Shaping an antibody against a DUF222 domain

A phenylalanine sits just after an aspartate and an arginine on one helix of our target, a DUF222 domain-containing protein from Actinomycetes. The starting antibody Fv gathers several side chains around its ring and reaches across neighboring helices and loops. Every structure and binding outcome here is a computed prediction, with no measurement behind it.

Target: MTASGPIAVDLDEGERALLRAGLLDWGGPARPTDALAVAMGFSDAARLSQEARALWQEIERTGSLTAQDWRRVMLAVEIVFVSDVVGSGLDWRFTSGISDTQTIETLRGLQRKLPRWRASVQFTLDNDGRVTDLDPNRPRA

Starting design: VH: QVQLQQPGAEVVKPGASVRLSCKASGYTFTNFAMNWVKQRPGQGLEWIGNIYPGSGRTNHNEKFKSKATLTADTSSSTAYMQLSSLTSDDSAVYYCARVDVYNPDKIYWGQGTTLTVSS VL: DVQMTQSPASLSVSVGETVTITCRASENIGYSLAWYQQKQGKSPQLLVYAADFLAAGVPSRFSGSGSGTQYSLKINSLQSEDFGSYYCQHQGRLPWTFGSGTKLEIK

In silico complex, binder last:
């Protein structure tokens, strides 16, 4: 079963600040290639910039996006936070006003509020960290 | 309540140095960069540079790199800017500011220090 | 460095009029532009961030627009408290640079 309609997420002020900073950074300081933008689910770098702004505006207006759009949002915020090579050469704290420690804590909390990635299978890890058990019919946790 | 407190005025002679202060309160000083901005009448606003008080890392506008030295004292939550070899061109109002580019509810400016360089 | 060309340098207008102030960036800065208002003897106050988002508490008669290299601040139905100086600032790269300012005076 696939959830195709909008999903509302109850966001606190810190989560809103994180999403705003992470999405709007693609409209200026962040410098993606077209290939990176495509990998992130956008048609090219210019569309990433425009659509990241639009996604923030929709979050601000309704707090609701489709599951796929929530994944695009989270990927965009995570990439711009962890990768200075994509950004303007400015530290994340400088552009966002949020420390790395606070960002990691807020991101982890936000990820727990969102629908988990839908895998085609579920799997288990052995003692060496390798995937050993695949069951496509198992519901996601 | 976030506040950035600056002295109102300083008068100094040409060739001297001066150290301007910006005392922060109401937030964790080491978590945010402190910016410095110059304003001369008729010249508008110029960004001088910033400091990250936790690490001591700085960035400068190249125009001011030899003019301004940025430091911070975390025990007193105070940022400092030292201006050297003062000339009449250094007469201006100097602001400190905490600026979070994409979080506008967290932009705070000091009241500014008017520096007069007079012989 | 990004150069910001702001115009006009001054305007003399009456309450109730609509004004537009423009900034041009010497290179593409996307949406990384802010507008500030400054009253005589006071520090700058943010009006607009990210080119067209209003800062909290800013009246809706203010609006920002533009992207890339061309930007505008519009003030509809000017009020007496709107007189002062206005500055654009790019925020996309270091160094941050400001426009030269626009002084808005009562006619």
């Amino acid at each position: 079963m696939t959830a195709s309609g909008p999903i509302a997420v109850d966001l606190d002020e810190g989560e809103r600040a994180l999403l705003r900073a992470g999405l709007l950074d693609w409209g200026g300081p962040a410098r993606p290639t077209d290939a990176l933008a495509v990998a992130m689910g956008f048609s090219d770098a210019a569309r990433l910039s425009q659509e990241a702004r639009a996604l923030w505006q929709e979050i601000e207006r309704t707090g609701s996006l489709t599951a796929q759009d929530w994944r695009r949002v989270m990927l965009a915020v995570e990439i711009v936070f962890v990768s200075d090579v994509v950004g303007s050469g400015l530290d994340w704290r400088f552009t966002s006003g949020i420390s790395d420690t606070q960002t990691i804590e807020t991101l982890r909390g936000l990820q727990r509020k969102l629908p988990r990635w839908r895998a085609s299978v579920q799997f288990t890890l052995d003692n060496d960290g390798r995937v050993t058990d695949l069951d496509p019919n198992r519901p996601r946790a | 309540q976030v506040q950035l407190q600056q002295p109102g005025a300083e008068v100094v002679k040409p060739g001297a140095s001066v150290r301007l202060s910006c005392k922060a309160s109401g937030y964790t000083f080491t978590n945010f960069a402190m910016n410095w901005v110059k304003q001369r009448p008729g010249q508008g606003l110029e960004w001088i540079g910033n400091i990250y008080p936790g690490s001591g890392r700085t960035n400068h506008n190249e125009k001011f790199k030899s003019k301004a030295t940025l430091t911070a004292d975390t025990s007193s939550s105070t940022a400092y800017m030292q201006l050297s070899s003062l000339t009449s061109d250094d007469s201006a109002v100097y602001y400190c500011a905490r600026v979070d580019v994409y979080n506008p509810d967290k932009i705070y400016w000091g009241q500014g220090t008017t520096l007069t360089v007079s012989s | 460095d990004v150069q910001m060309t702001q115009s006009p340098a001054s305007l003399s207008v009456s309450v109730g009029e609509t004004v537009t102030i423009t900034c041009r960036a010497s290179e593409n800065i996307g949406y990384s532009l802010a507008w500030y208002q400054q009253k005589q003897g006071k520090s700058p106050q943010l009006l607009v961030y990210a080119a067209d988002f209003l800062a909290a508490g800013v009246p809706s008669r203010f609006s920002g627009s533009g992207s890339g290299t061309q930007y505008s601040l519009k003030i509809n139905s000017l009020q007496s408290e709107d007189f002062g100086s206005y500055y654009c600032q790019h925020q996309g790269r270091l160094p941050w640079t400001f426009g030269s300012g626009t002084k808005l005076e009562i006619k």

Numbering runs sequentially along each chain. Antibody residues are marked VH or VL, and unmarked residues belong to the target. Each mutant is built on the working design, the best so far.

How does VL p.Ile29Ala stack up against the starting design? Prediction: roughly level. This CDR-L1 isoleucine only grazes Gly27 and Gly28, so there is probably little to lose. Alanine makes no lasting contact, and a hydrogen bond from the VH Asn31 backbone to Arg93 disappears. The isoleucine stays.

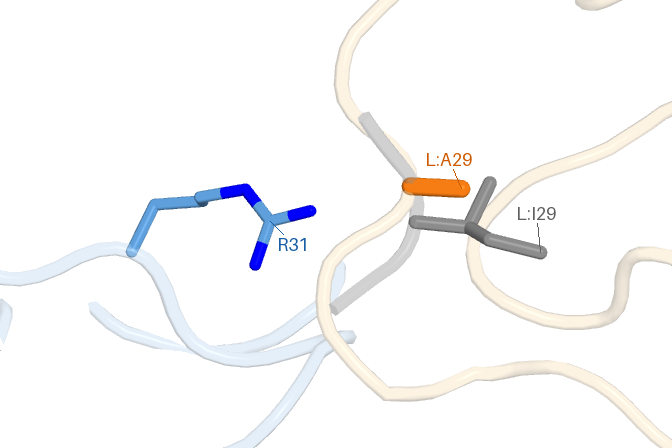
VL p.Ile29Ala near target Arg31, with the old side chain gray, the new one orange and target residues blue. Dashes in these pictures mark polar contacts in a single prediction; the description keeps to bonds found in a majority of the models.

Is binding impaired by VH p.Tyr52Pro, VH p.Val101Ile and VL p.Tyr31Asp? Prediction: yes, severely. VH Tyr52 normally rests against Asp91, Arg93 and Phe94, and VH Val101 against Thr95. VL Tyr31 lies on Gly27 and Arg53 and shares a backbone hydrogen bond with Gly27. The mutant has no reliable modelled pose and is dropped. Losing both rings is a plausible cause, though no mutation is isolated.

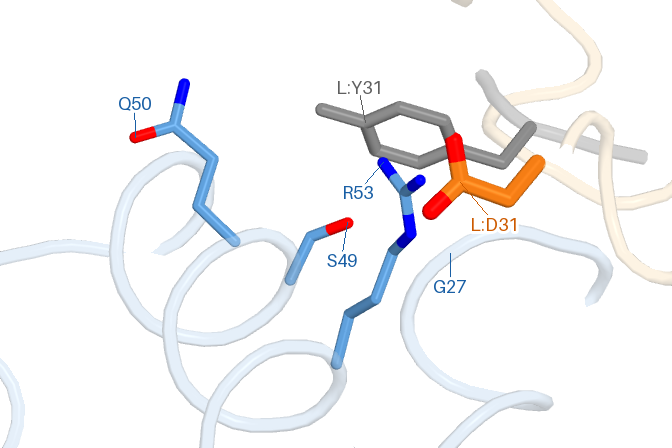
VL p.Tyr31Asp with target Gly27, Ser49, Gln50 and Arg53.

Does combining VH p.Asn35Ser with VL p.Gly30Val, p.Asp52Met and p.Phe53Tyr make a poorer binder? Prediction: yes, far poorer. The first two positions hardly reach the target. In CDR-L2, however, VL Asp52 forms a salt bridge with Arg53, which methionine cannot do, and VL Phe53 nestles against Leu24, Arg53, Trp56 and Gln57. No dependable pose emerges to apportion blame, and none is kept.

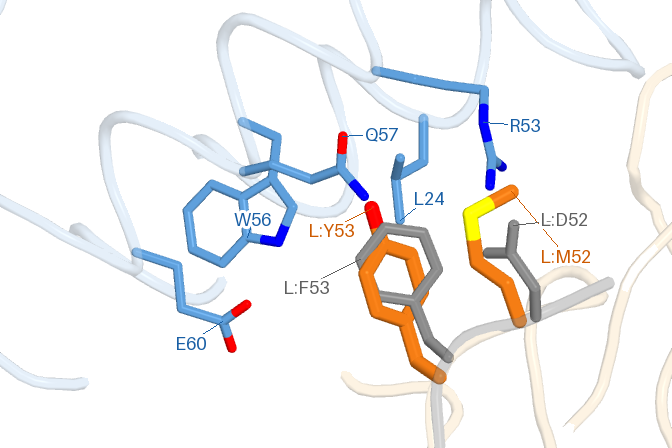
VL p.Phe53Tyr and p.Asp52Met, laid onto the earlier pose, with target Leu24, Arg53, Trp56, Gln57 and Glu60.

Is VH p.Ser55Asp likely to gain or lose affinity? Prediction: likely to gain. Neither serine nor aspartate holds a steady target contact at this CDR-H2 position, so the contacts leave the gain unexplained. VH Asp55 joins the working design.

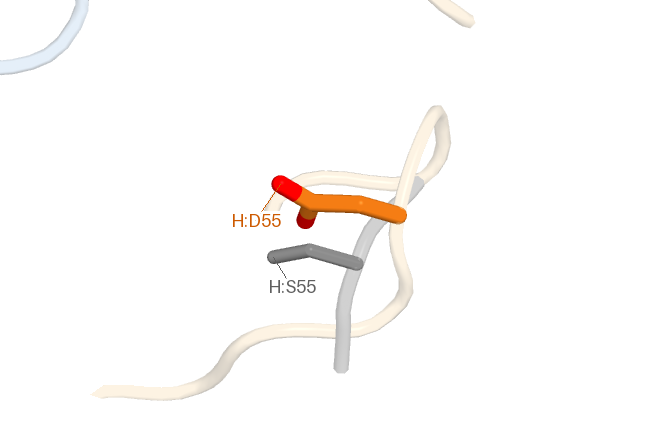
VH p.Ser55Asp, with no target residue close enough to draw.

How does VH p.Val101Tyr compare with the working design? Prediction: behind it. The CDR-H3 valine brushes Thr95, while tyrosine finds no stable contact. The larger ring may not fit the loop with its present neighbors, and valine stays.

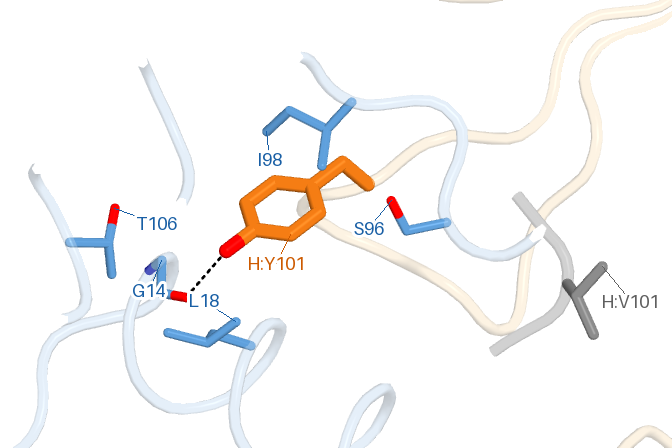
VH p.Val101Tyr, the old binder laid onto the new pose, with target Gly14, Leu18, Ser96, Ile98 and Thr106.

Does binding suffer with VH p.Asp100Trp plus VL p.Tyr31Leu and p.Ser32Glu? Prediction: yes, badly. VH Asp100 skims Ser96 and Gly97, and VL Ser32 skims the loop from Gly27 to Pro29. Bulkier replacements may crowd these spots, while leucine removes the VL Tyr31 ring. The pose becomes uncertain, and the set is discarded.

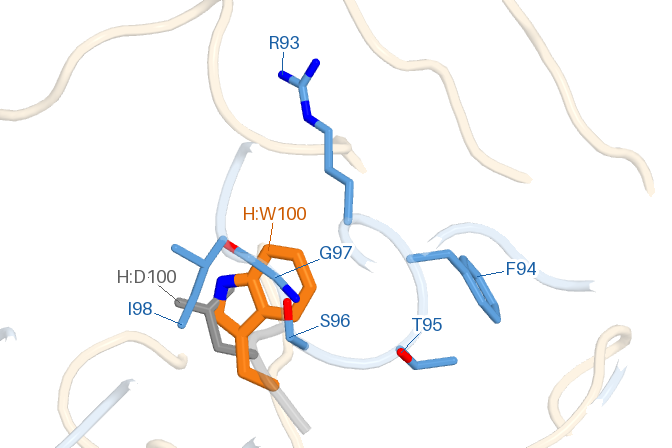
VH p.Asp100Trp, laid onto the earlier pose, with target Arg93 through Ile98.

Is a mutant with VH p.Asp105Leu, VL p.Ile29Leu and VL p.Ser32Thr a poorer binder? Prediction: yes, by a wide margin. Removing VH Asp105 takes a negative charge away from Glu13, and the VL changes are conservative ones beside Gly27. Yet no trustworthy pose results. The old contacts do not explain this, and the working design stands.

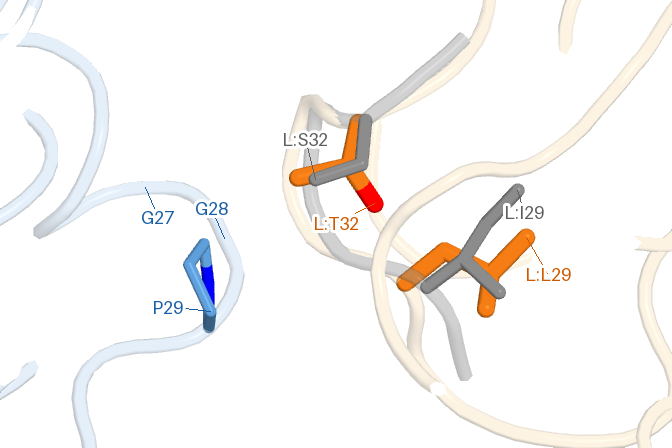
VL p.Ser32Thr and p.Ile29Leu with target Gly27, Gly28 and Pro29.

Should affinity rise or fall with VL p.Phe53Val? Prediction: it falls steeply. Valine is hydrophobic but probably too short to span Leu24, Arg53, Trp56 and Gln57 as the flat ring does. This mutation alone leaves the complex without a credible pose, so phenylalanine stays.

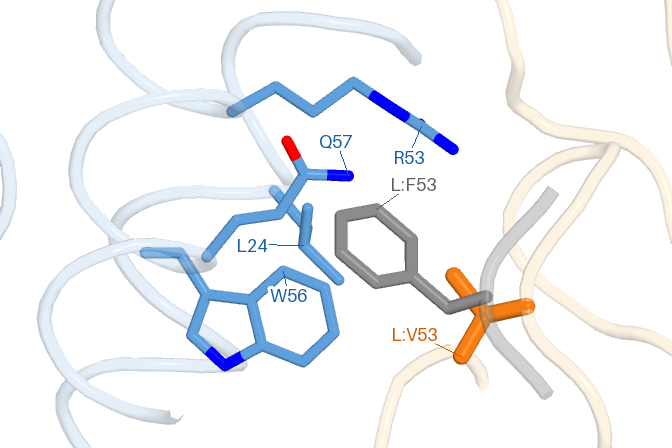
VL p.Phe53Val with target Leu24, Arg53, Trp56 and Gln57.

How do VH p.Asp100Ala, p.Val101Tyr and p.Tyr102Leu together stack up? Prediction: ahead of the working design. VH Ala100 lightly touches Phe94 through Gly97, and VH Tyr101 now presses on Pro29 and Thr95. VH Leu102 keeps the old tyrosine's contacts with Ala21, Leu24 and Asp25, gives up those with Arg20, and adds Thr95. Both VH Tyr101 and VH Leu102 hydrogen-bond to Thr95, backbone to backbone. Elsewhere, VH Ala33 meets Phe94 as VL Leu94 leaves it.

Since VH p.Val101Tyr alone scores behind, its smaller neighbors may be letting the loop settle differently. All three are carried forward.

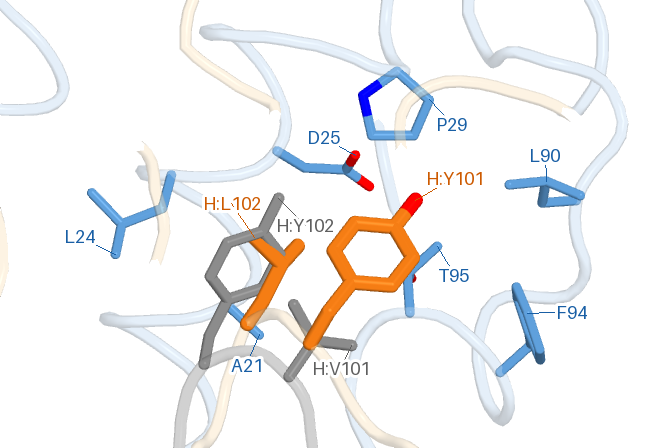
VH p.Tyr102Leu and p.Val101Tyr with target Ala21, Leu24, Asp25, Pro29, Leu90, Phe94 and Thr95.

Is binding impaired by VH p.Asn31Ser with VL p.Ser32Asp and p.Phe53Trp? Prediction: yes, greatly. The first two positions remain marginal contacts. Tryptophan keeps the phenylalanine's partners and adds Arg20, but packing is lost between VH Tyr101 and Pro29, VL Tyr31 and Gly27, and VL Leu94 and Leu90. The larger ring or the new charge may nudge the antibody out of register. None is adopted.

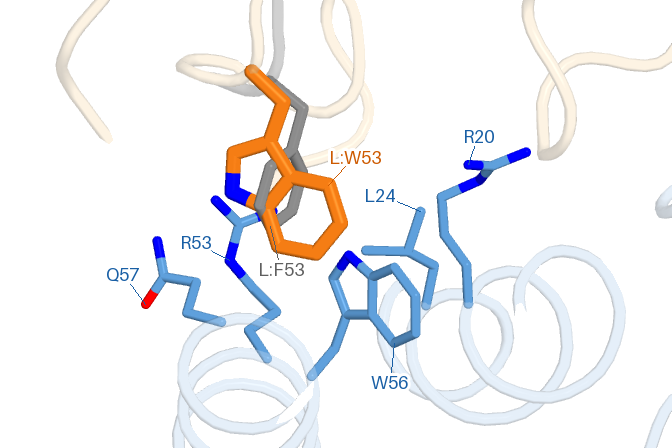
VL p.Phe53Trp with target Arg20, Leu24, Arg53, Trp56 and Gln57.

Do VH p.Thr30Glu, p.Phe32Leu and p.Asn103Lys with VL p.Tyr31Asp make a poorer binder? Prediction: yes, much poorer. VH Thr30 only grazes Arg93, but VH Phe32 covers Gly97 and Ile98, and VH Asn103 hydrogen-bonds to Arg20 and the backbones of Ala17 and Ser96. Lysine could repel Arg20, and the VL Tyr31 ring is gone again. With no convincing pose, these remain guesses, and the set is dropped.

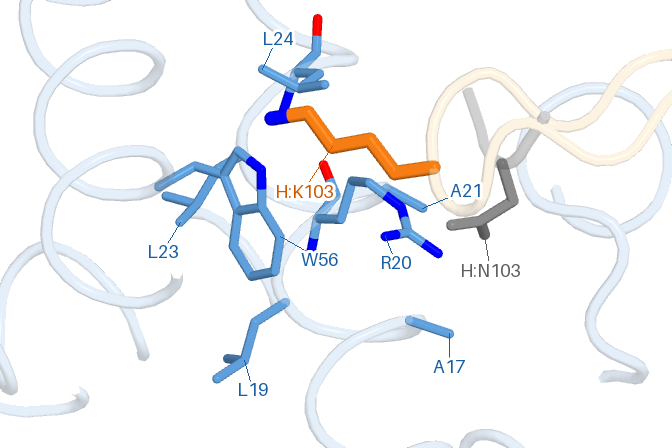
VH p.Asn103Lys, laid onto the earlier pose, with target residues including Ala17, Arg20, Ala21 and Leu24.

Is affinity likely to rise or fall with VH p.Arg57Asp plus VL p.Leu33Val, p.Leu94Thr and p.Pro95Val? Prediction: likely to rise. VH Arg57 pairs with Asp91 but sits near the like-charged Arg93. Aspartate forms a salt bridge with Arg93 instead, and VH Asp55 now does too. VH Tyr52 trades Asp91 for Arg93, VL Thr94 contacts Asp91 where leucine met Leu90, and neither new valine holds a contact. The VL Asn28 backbone gains a hydrogen bond to Arg31, while VH Tyr101 loses its packing against Thr95.

Better charge matching is an appealing explanation, but the four mutations arrive together, and all enter the working design.

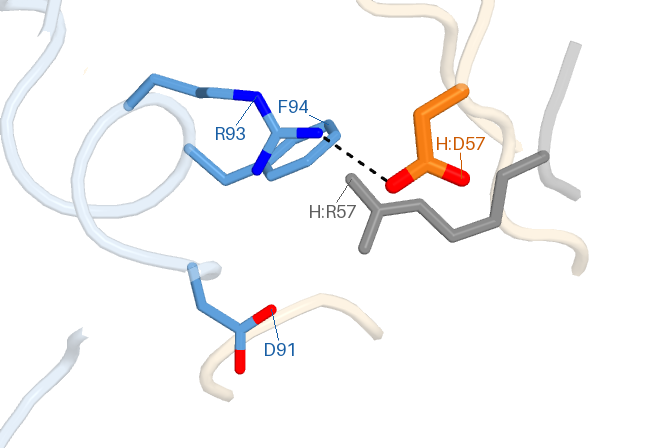
VH p.Arg57Asp with target Asp91, Arg93 and Phe94.

How do VH p.Asn50Ser, VH p.Asn103Asp and VL p.Asn28Arg measure up? Prediction: behind the working design. VH Ser50 still touches Phe94. VH Asp103 gains a salt bridge with Arg20 but loses the hydrogen bonds to Ala17 and Ser96, perhaps because it lacks asparagine's amide donor. VL Arg28 loses the bond to Arg31. New contacts between VL Tyr31 and Leu24 apparently do not compensate, so the asparagines stay.

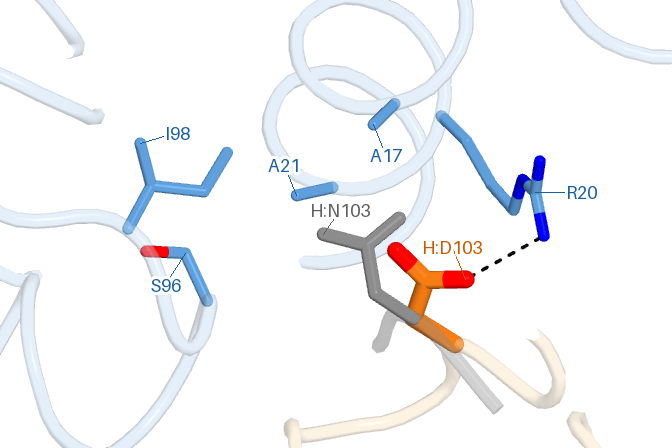
VH p.Asn103Asp with target Ala17, Arg20, Ala21, Ser96 and Ile98.

Is binding impaired by VH p.Phe32Val, VH p.Asn50Ile and VL p.Tyr31Trp? Prediction: yes, impaired. Isoleucine keeps the Phe94 contact and tryptophan reproduces the tyrosine's contacts, but valine scarcely reaches Gly97. VL Arg93 also loses a salt bridge with Asp84, and VL Thr94 leaves Asp91. Any of these losses may matter, and the mutant is set aside.

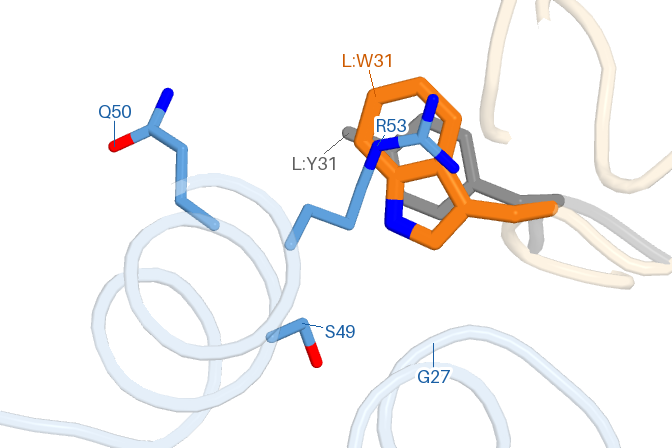
VL p.Tyr31Trp with target Gly27, Ser49, Gln50 and Arg53.

Is VL p.Ser32Ala a poorer binder? Prediction: no, about equivalent. Serine hydrogen-bonds to the Gly28 backbone, while alanine simply rests against it. The VL Asn28 bond to Arg31 goes, as does the unfavorable approach of VH Asp105 to Glu13. Small size may matter more than the hydroxyl here. Serine is retained.

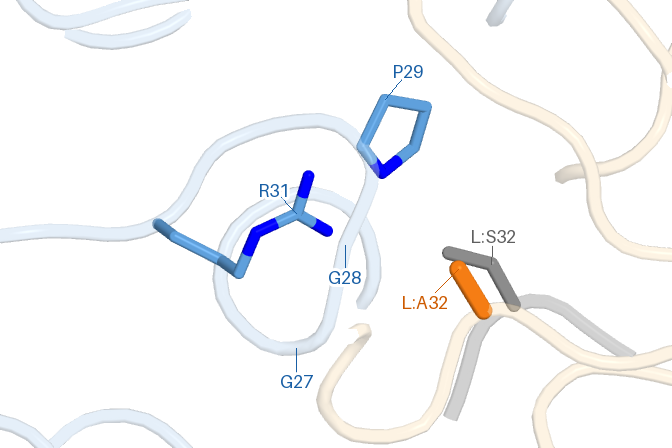
VL p.Ser32Ala with target Gly27, Gly28, Pro29 and Arg31.

The best design carries VH p.Ser55Asp, p.Arg57Asp, p.Asp100Ala, p.Val101Tyr and p.Tyr102Leu, with VL p.Leu33Val, p.Leu94Thr and p.Pro95Val. It has a confidently modelled interface and is predicted to bind far better than the start.

Final design: VH: QVQLQQPGAEVVKPGASVRLSCKASGYTFTNFAMNWVKQRPGQGLEWIGNIYPGDGDTNHNEKFKSKATLTADTSSSTAYMQLSSLTSDDSAVYYCARVAYLNPDKIYWGQGTTLTVSS VL: DVQMTQSPASLSVSVGETVTITCRASENIGYSVAWYQQKQGKSPQLLVYAADFLAAGVPSRFSGSGSGTQYSLKINSLQSEDFGSYYCQHQGRTVWTFGSGTKLEIK

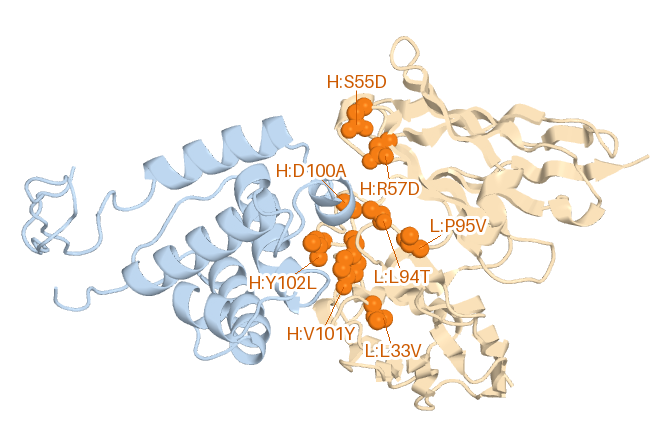
The final complex, target pale blue and binder pale orange, with side chains that differ from the start as orange spheres.

What does this target want? The predictions favor surrounding Phe94 with VH Ala33, Asn50 and Tyr52, and meeting the neighboring Arg93 with aspartates at VH 55 and 57. In CDR-H3, they favor leucine at VH 102 against Ala21, Leu24, Asp25 and Thr95, introduced with VH Ala100 and Tyr101, and a neutral amide at VH 103. On the light chain, VL Asp52 pairs with Arg53, and VL Arg93 with Asp84 and Asp91.

Aromatic rings are favored at VL 31, VH 32 and especially VL 53, where shortening phenylalanine to valine is enough for a large predicted loss. Avoid that change, and avoid tyrosine at VH 101 without its accompanying mutations. Keep VL 32 small and neutral, and be wary of charge at VH 103, though the evidence against larger or charged residues at those two positions comes only from combined mutations.